# Ranking minibinder variants against the valyl-tRNA synthetase modifier

The target is the valyl-tRNA synthetase modifier, or possibly one domain of it. Its binding site is largely helical, mixing hydrophobic and acidic side chains, with loops alongside.

Target sequence: MQKIALVLSLLLISGANASGDNMEESLKIAKSFCSTNAECIDILSLQLDGAYEDGVRASKSKSEWNVLINRKTKQLNNLCDKAPNTEICFDYRNRLLEQYMRGLTN

Starting design, a 93-residue minibinder: PPLSEEEIAYLYREAFKQILEEAKGSSPRELKLAAELFLRFVLRHGGKDPDRREAAEEFIRIHRERRRREGGNKDPDALEADEIVDEIDRLLA

A model of the two together, with the target as the first chain:
Amino acid sequence: MQKIALVLSLLLISGANASGDNMEESLKIAKSFCSTNAECIDILSLQLDGAYEDGVRASKSKSEWNVLINRKTKQLNNLCDKAPNTEICFDYRNRLLEQYMRGLTN
Amino acid sequence: PPLSEEEIAYLYREAFKQILEEAKGSSPRELKLAAELFLRFVLRHGGKDPDRREAAEEFIRIHRERRRREGGNKDPDALEADEIVDEIDRLLA
Repeated sequence: MQKIALVLSLLLISGANASGDNMEESLKIAKSFCSTNAECIDILSLQLDGAYEDGVRASKSKSEWNVLINRKTKQLNNLCDKAPNTEICFDYRNRLLEQYMRGLTN
Repeated sequence: PPLSEEEIAYLYREAFKQILEEAKGSSPRELKLAAELFLRFVLRHGGKDPDRREAAEEFIRIHRERRRREGGNKDPDALEADEIVDEIDRLLA
């Protein structure tokens, strides 16, 4: 019973507990790449939300934003090296960097 | 335009690698969200997909090792992630 309630609660989770929570936007972005593929949406939305949260954490450091953005760009640099469609992968990489920058400027 | 199956598989593998690598330093909220992701995968596939099973098992190992180092952090999200991880492990048993 407690485990069933936990499972049902998780299946009903949509993002968004606070105004600073980026999961609703992450879901919208993921859907624009994944259409109705639920697994794709789950994975990409988590990665996009993670990029936003990375930005939020980075905003609390003393490093300058241009250093932080450069570091994130380098972290994402190889994402598309073996992508079957580099143009679509570059679009997705740009959305990841965009979410990071939104977190940075929260 | 929607991704082809090949494009989805590529992004899937890259995203899983990053999620697993970042679990080592993620916040309690991020750990809970990752645990929820792996629970949904196991529930959707019944633990029968070898790749997703292996990824879920790797996440469990990373999570438990980190929690052991942290000495039982009392953050509510971390505690909930512990419960979800236990459920994943039980479903995979």

The binder uses mainly its first two helices, which face target Glu39 through Arg57 and the loop around target Pro84. All structures here are computed, and outcomes come from evaluating their interfaces rather than from measurement. Each design is built from and compared with the incumbent, the best design so far.

## Phe41 to Val

What happens when a helix 2 phenylalanine shrinks to valine?

Result: The design ranks far better and becomes the incumbent. Phe41 lies against target Glu39 and Ile43, whereas Val41 only grazes Glu39. Elsewhere, binder Glu30 is no longer near the like charge of target Asp54, though binder Gln18 loses a hydrogen bond. The ring may crowd the interface, but the contacts do not fully explain so large a gain.

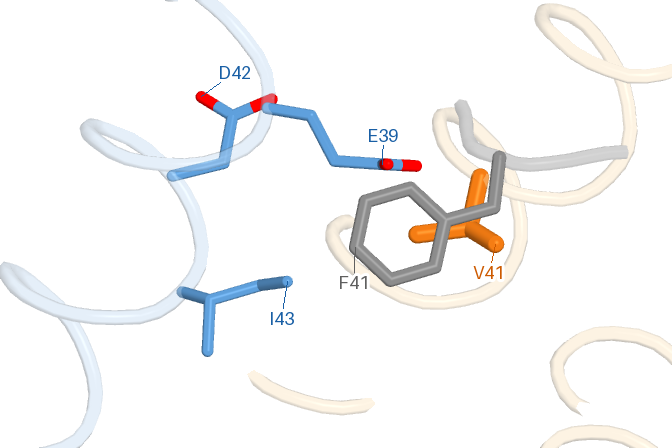
Phe41 to Val beside target Glu39, Asp42 and Ile43, with the old side chain gray, the new one orange and target residues blue. The close-ups each come from a single predicted structure, whose polar contacts are dashed; the discussion ignores those that don't recur across predictions.

## Glu7 to His and Leu37 to Asn

How do histidine in helix 1 and asparagine in helix 2 fare together?

Result: The pair ranks worse and is dropped. His7 touches more of the target but lacks Glu7's hydrogen bond to target Asn85. Asn37 hydrogen-bonds to the backbone of target Asp42 but gives up leucine's contact with target Ile43. Either loss could be responsible.

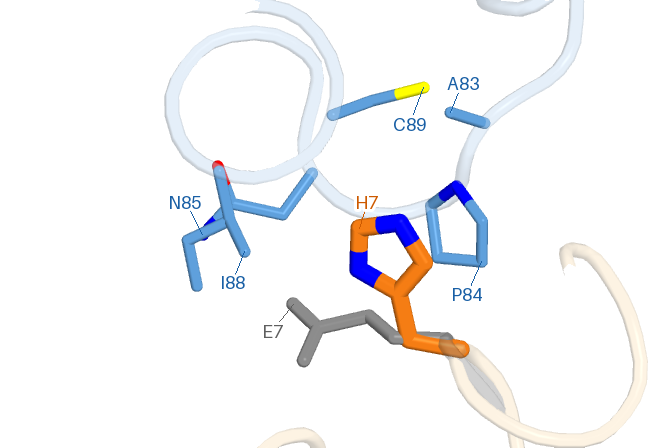
Glu7 to His with target Pro84, Asn85, Ile88 and Cys89.

## Ile8 to Phe and Ser26 to Gly

What follows from an aromatic ring in helix 1 and a glycine in the next loop?

Result: This design ranks better, and both mutations carry forward. Ile8 touches only target Cys40, while Phe8 also covers target Glu39 and Ile43. Gly26 merely brushes target Arg57, where serine has no lasting contact. Broader packing by the ring is the likelier cause, though neither mutation is isolated.

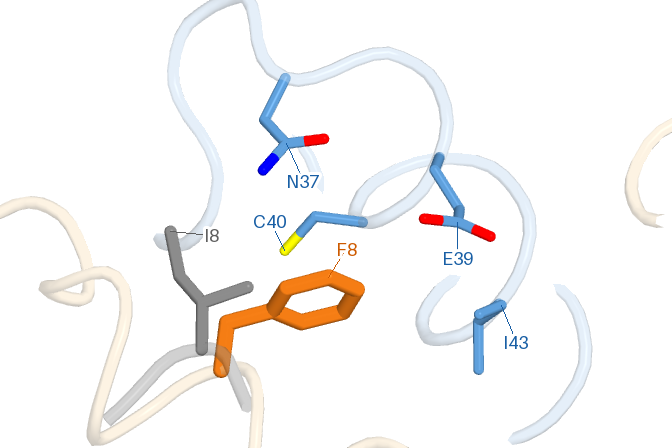
Ile8 to Phe with target Asn37, Glu39, Cys40 and Ile43.

## Glu30 to Trp and Leu33 to Ala

Where does a design land when one helix 2 side chain grows and another shrinks?

Result: It ranks about the same, so the incumbent stays. Trp30 trades a salt bridge with target Arg57 for packing along target Leu46, Asp49, Gly50 and Glu53, plus a hydrogen bond to the Leu46 backbone. Ala33 loses most of leucine's contact with target Met23 and Leu46. A gain and a loss may cancel.

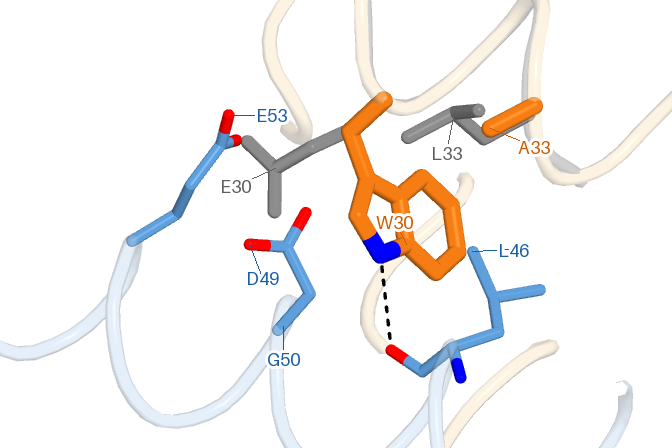
Glu30 to Trp and Leu33 to Ala near target Leu46, Asp49, Gly50 and Glu53, with the old binder overlaid on the new pose.

## Gly25 to Arg

Does arginine at the end of helix 1 change the ranking?

Result: The ranking hardly moves, and the mutation is not kept. Gly25 has no stable target contact. Arg25 forms a salt bridge with target Asp54 but also approaches target Arg57, so repulsion plausibly offsets attraction.

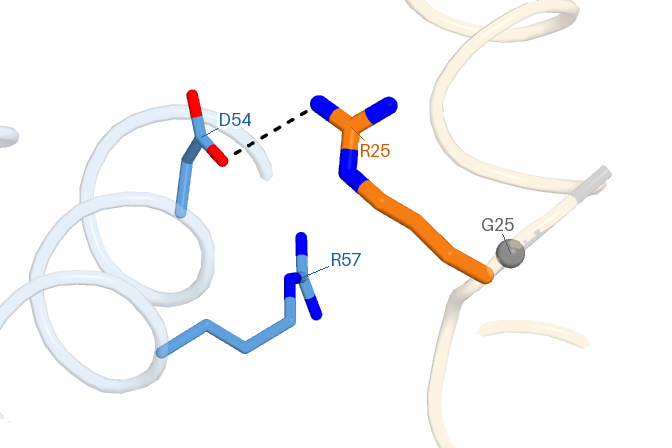
Gly25 to Arg with target Asp54 and Arg57.

## Pro1 to Glu and His45 to Tyr

What is the effect of an N-terminal glutamate with tyrosine in helix 2?

Result: The design ranks far worse and is discarded. Position 1 only skims the target with either residue. His45 rests against target Glu39 and hydrogen-bonds to it, while Tyr45 finds no steady partner. That loss is the more probable cause, although the mutations are not separated.

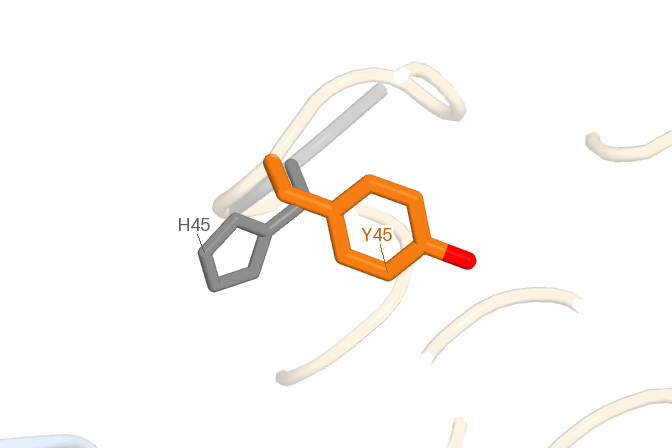
His45 to Tyr, with the old binder overlaid on the new pose and no target residue near enough to draw.

## Glu22 to Met

How does replacing a helix 1 acid with methionine turn out?

Result: The two rank about level, and Glu22 stays. Methionine removes a like-charge approach to target Asp54 and shifts packing from target Gly50 to Leu46. Binder Gln18 meanwhile loses its hydrogen bond to target Gln47, which may balance any benefit.

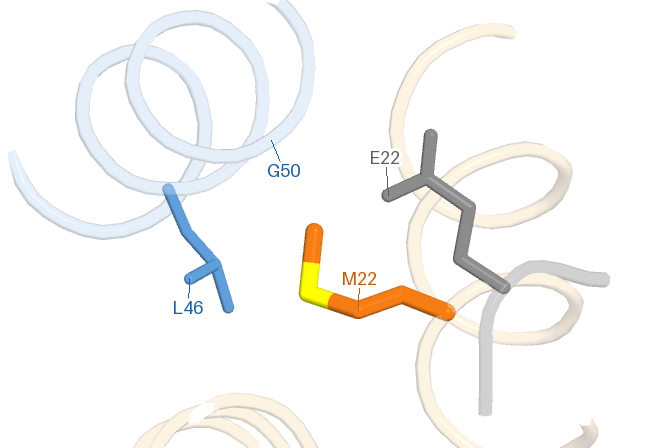
Glu22 to Met near target Leu46 and Gly50, with the old binder overlaid on the new pose.

## Arg40 to Tyr

What happens when tyrosine replaces a helix 2 arginine?

Result: It ranks far worse, leaving the incumbent in place. Arg40 makes a salt bridge with target Asp42. Tyr40 hydrogen-bonds to that acid and touches target Val7 and Glu39, but carries no charge. Binder Arg29 also loses its salt bridge to target Asp49. A neutral hydrogen bond appears to be a poor substitute for a positive charge here.

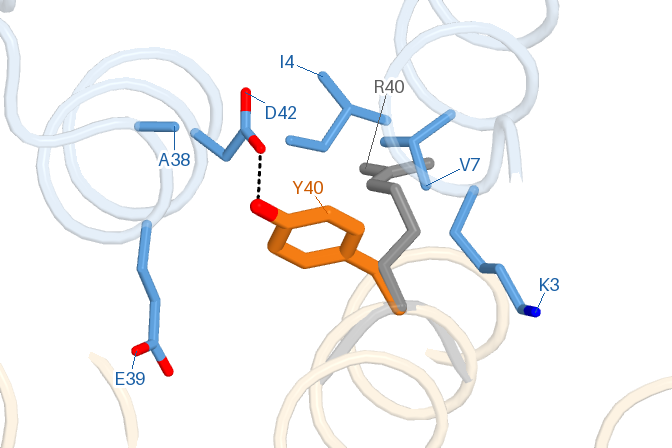
Arg40 to Tyr near target Val7, Glu39 and Asp42, with the old binder overlaid on the new pose.

## Ala15 to Met and Gly26 to Trp

How do larger side chains in helix 1 and the following loop fare?

Result: Together they rank far worse, and neither is retained. Ala15 touches target Gln47, and Met15 also reaches target Ile43, Leu44 and Tyr92. However, binder Glu14 and Gln18 lose their packing against target Leu79 and Gln47, respectively. Position 26 still only brushes target Arg57, so methionine wedging its neighbors away is a reasonable, unproven explanation.

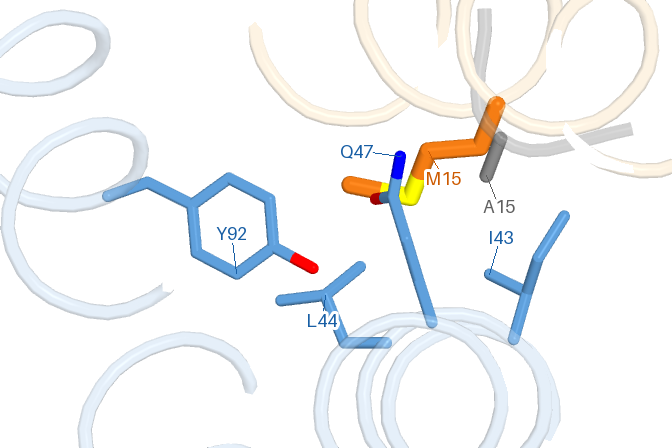
Ala15 to Met with target Ile43, Leu44, Gln47 and Tyr92.

## Leu3 to Ser

What does serine do in the N-terminal loop?

Result: The design ranks worse, so Leu3 remains. Leucine nestles against target Phe33 and Ile88, and its backbone hydrogen-bonds to that of Phe33. Ser3 keeps none of this, suggesting that the hydrophobic side chain holds the loop where the backbones can pair.

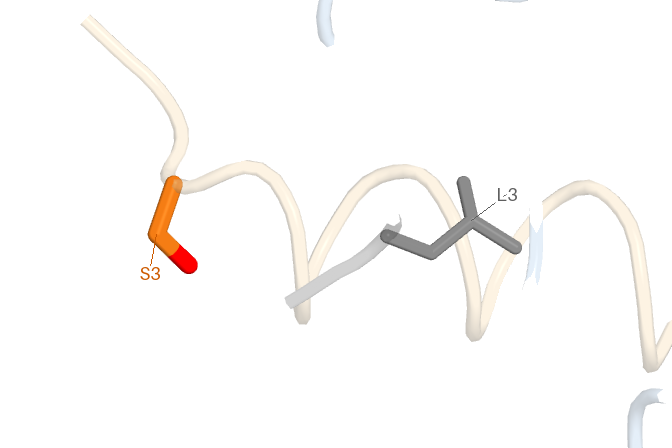
Leu3 to Ser, with the old binder overlaid on the new pose and no target residue near enough to draw.

## Glu5 to Lys and Ala15 to Leu

Where do a charge reversal and a leucine, both in helix 1, place the design?

Result: It ranks far worse and is set aside. Lys5 loses only a faint contact with target Asn37. Leu15, like methionine, extends beyond target Gln47 to Ile43, Leu44 and Tyr92, and binder Glu14 and Gln18 again lose packing. The repetition points to limited room at position 15, though both designs carry a second mutation.

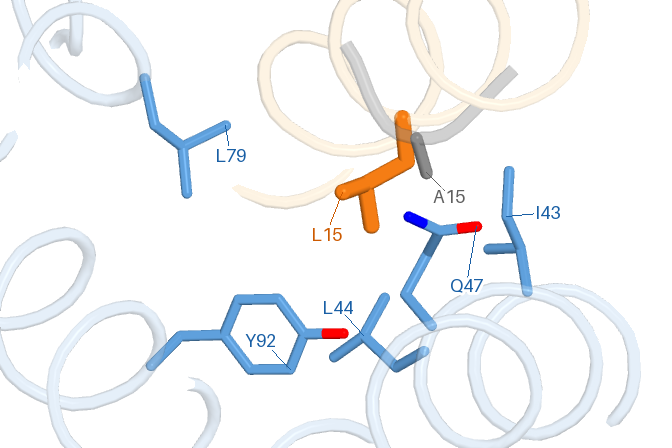
Ala15 to Leu with target Ile43, Leu44, Gln47, Leu79 and Tyr92.

## Leu33 to Ala

How does this helix 2 mutation rank on its own?

Result: Alone it ranks worse and is not adopted. Leu33 reaches target Met23 and Leu46, whereas alanine scarcely meets Leu46. Since the same mutation breaks even alongside Trp30, the tryptophan probably compensates for it.

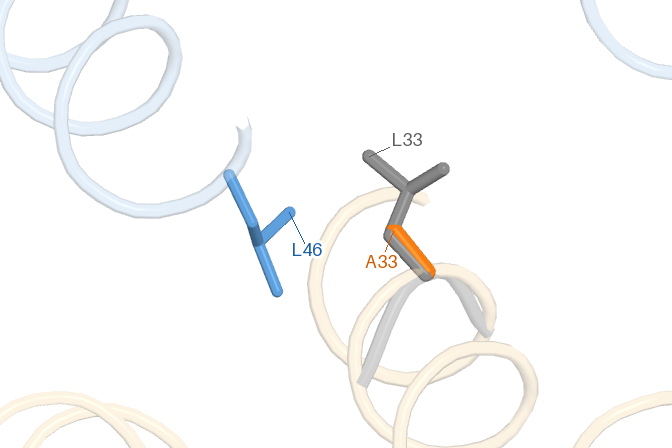
Leu33 to Ala near target Leu46, with the old binder overlaid on the new pose.

## Glu30 to Phe and Arg40 to Lys

What comes of placing phenylalanine and lysine in helix 2?

Result: The design ranks better and takes over as incumbent. Glu30 pairs with target Arg57 but sits near the like charge of target Glu53; Phe30 instead lies against target Leu46 and Gly50. Lys40 preserves the salt bridge to target Asp42, and binder Ser27 gains a hydrogen bond to target Glu53. An aromatic benefit at position 30 would agree with Trp30, but lysine may contribute too.

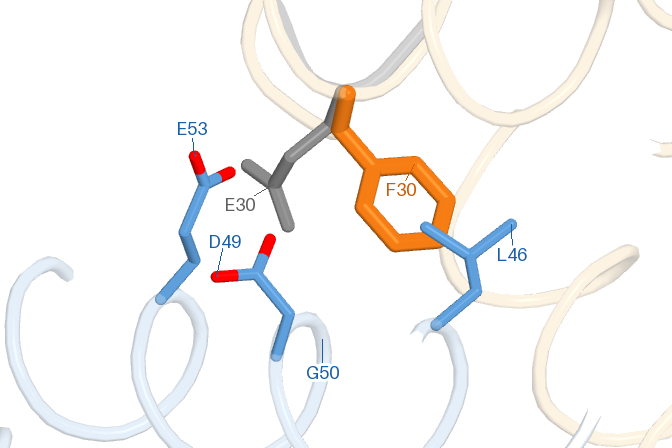
Glu30 to Phe near target Leu46, Asp49, Gly50 and Glu53, with the old binder overlaid on the new pose.

## Gly25 to Arg and Leu37 to Val

How does arginine in helix 1 combine with valine in helix 2?

Result: The rank is essentially unchanged, and the incumbent holds. Arg25 turns a faint contact with target Arg57 into packing and a backbone hydrogen bond, but brings like charges together. Val37 keeps leucine's contacts with target Asp42, Ile43 and Leu46, so a somewhat smaller hydrophobic residue seems acceptable.

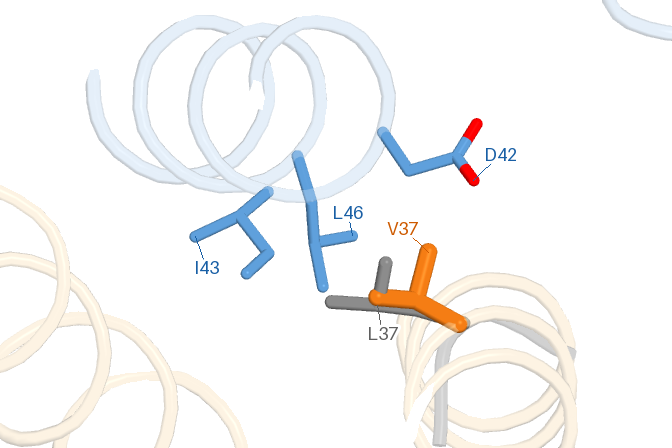
Leu37 to Val with target Asp42, Ile43 and Leu46.

## Phe8 to Asp and Ala34 to Glu

What happens when helices 1 and 2 each receive an acid?

Result: This pair ranks worse and is dropped. Asp8 hydrogen-bonds to target Asn37 but forfeits the ring's packing against target Glu39, Cys40 and Ile43. Glu34 meets target Leu46 more fully than alanine does. Lost packing and extra negative charge facing an acidic surface could both matter.

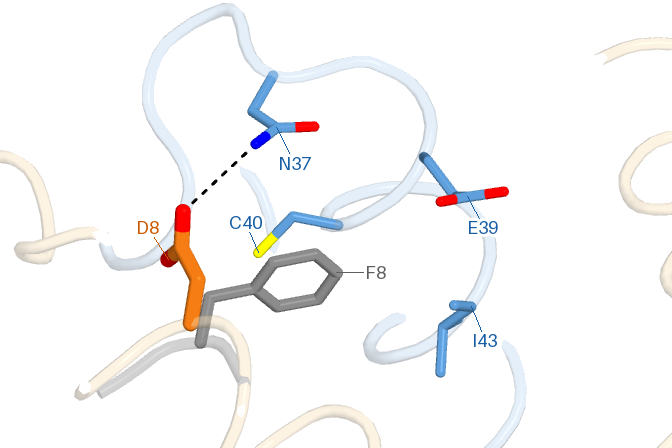
Phe8 to Asp with target Asn37, Glu39, Cys40 and Ile43.

## Gln18 to Leu and Leu37 to Ala

How do leucine in helix 1 and alanine in helix 2 compare with the incumbent?

Result: They rank worse, and neither carries forward. Leu18 still touches target Gln47 but cannot make glutamine's hydrogen bond. Ala37 loses target Asp42 and hardly reaches target Ile43 and Leu46. Each mutation removes an interaction, so the cost cannot be assigned to one.

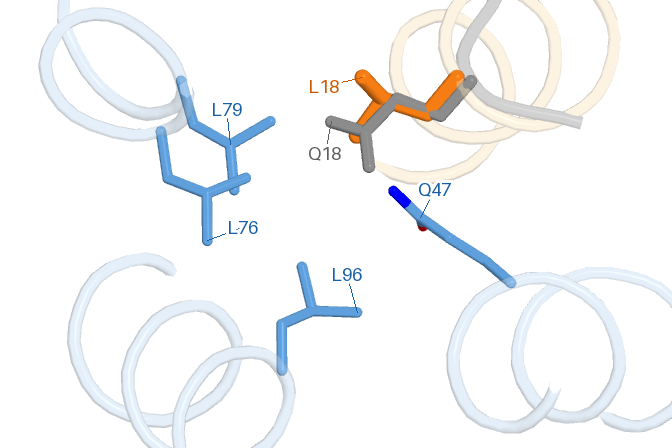
Gln18 to Leu with target Gln47, Leu76, Leu79 and Leu96.

## Tyr10 to Phe

Does removing a hydroxyl from helix 1 matter?

Result: The design ranks about the same, and Tyr10 stays. Phe10 loses the packing and backbone hydrogen bond with target Leu79, but keeps target Lys82, Ala83 and Pro84 and adds Cys80. The hydroxyl appears dispensable while the ring covers this loop.

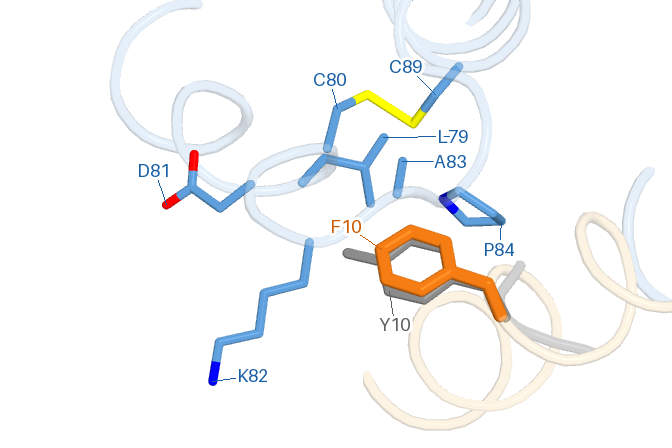
Tyr10 to Phe with target Leu79 through Pro84 and Cys89.

## Leu33 to Gln and Ile84 to Trp

What is the effect of glutamine in helix 2 with tryptophan in helix 4?

Result: There is no clear change in rank, so the incumbent remains. Gln33 swaps packing against target Leu46 for light contact with target Asn17, Met23 and Leu46. Trp84 just grazes target Leu10, where isoleucine has no regular contact. The contacts do not explain why glutamine is tolerated here when alanine alone is not.

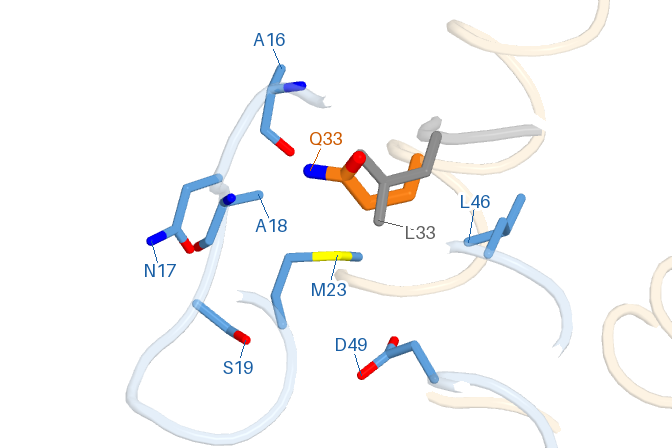
Leu33 to Gln with target Asn17, Met23, Leu46 and Asp49.

## Leu37 to Asn and Glu87 to Val

How does asparagine in helix 2 fare alongside valine in helix 4?

Result: The design ranks far worse and is discarded. Position 87 makes no steady target contact before or after. Asn37 retains target Leu46 but loses Asp42 and Ile43, and binder Leu33 slips off target Leu46. Both designs with Asn37 rank worse, suggesting that a polar amide suits this hydrophobic patch poorly.

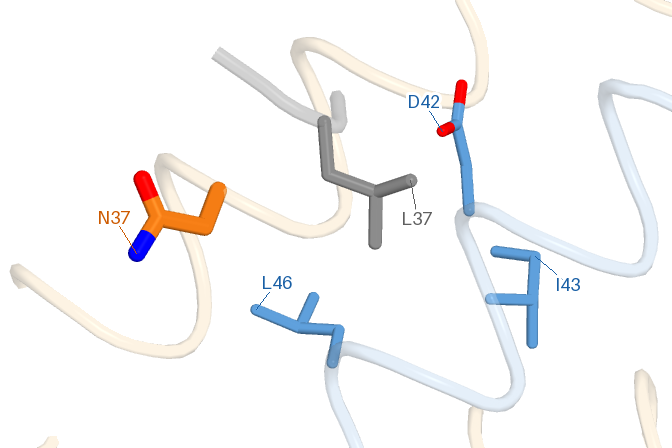
Leu37 to Asn with target Asp42, Ile43 and Leu46.

## The top-ranked design

The best design overall carries Ile8 to Phe, Ser26 to Gly, Glu30 to Phe, Arg40 to Lys and Phe41 to Val. It ranks far better than the start, and its interface is predicted with confidence.

Final sequence: PPLSEEEFAYLYREAFKQILEEAKGGSPRFLKLAAELFLKVVLRHGGKDPDRREAAEEFIRIHRERRRREGGNKDPDALEADEIVDEIDRLLA

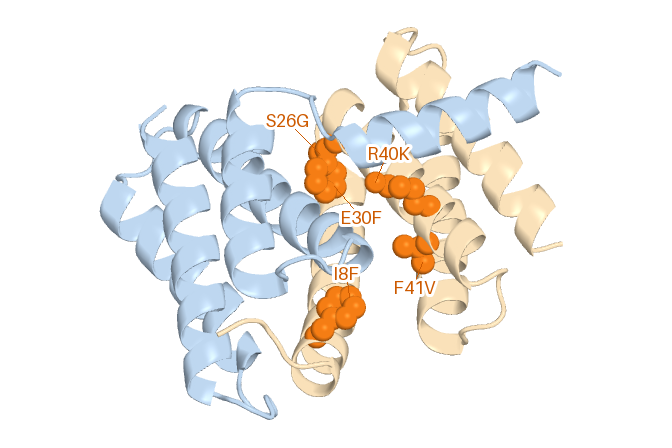
The whole final complex, with the target pale blue, the binder pale orange and side chains that differ from the start as orange spheres.

## What this target wants from a binder

The predictions favor hydrophobic cover for target Cys40, Ile43 and Leu46: aromatic rings at binder positions 8 and 30, leucine or valine at 37, and something longer than alanine at 33. Binder Leu3 anchors the N-terminal loop at target Phe33, and either tyrosine or phenylalanine at binder position 10 covers the loop around target Pro84.

They also favor partners for the target's polar groups: a positive charge at binder position 40 for target Asp42, and probably hydrogen bonds from binder His45 to target Glu39 and from binder Gln18 to target Gln47.

Small side chains are favored at binder positions 41 and 15, where designs with bulkier residues touch more of the target yet rank far worse. The predictions also argue against asparagine or alanine at 37, aspartate at 8, serine at 3 and tyrosine at 40. Single mutations support the preferences at 3, 10, 33, 40 and 41, while the rest are inferred from paired mutations.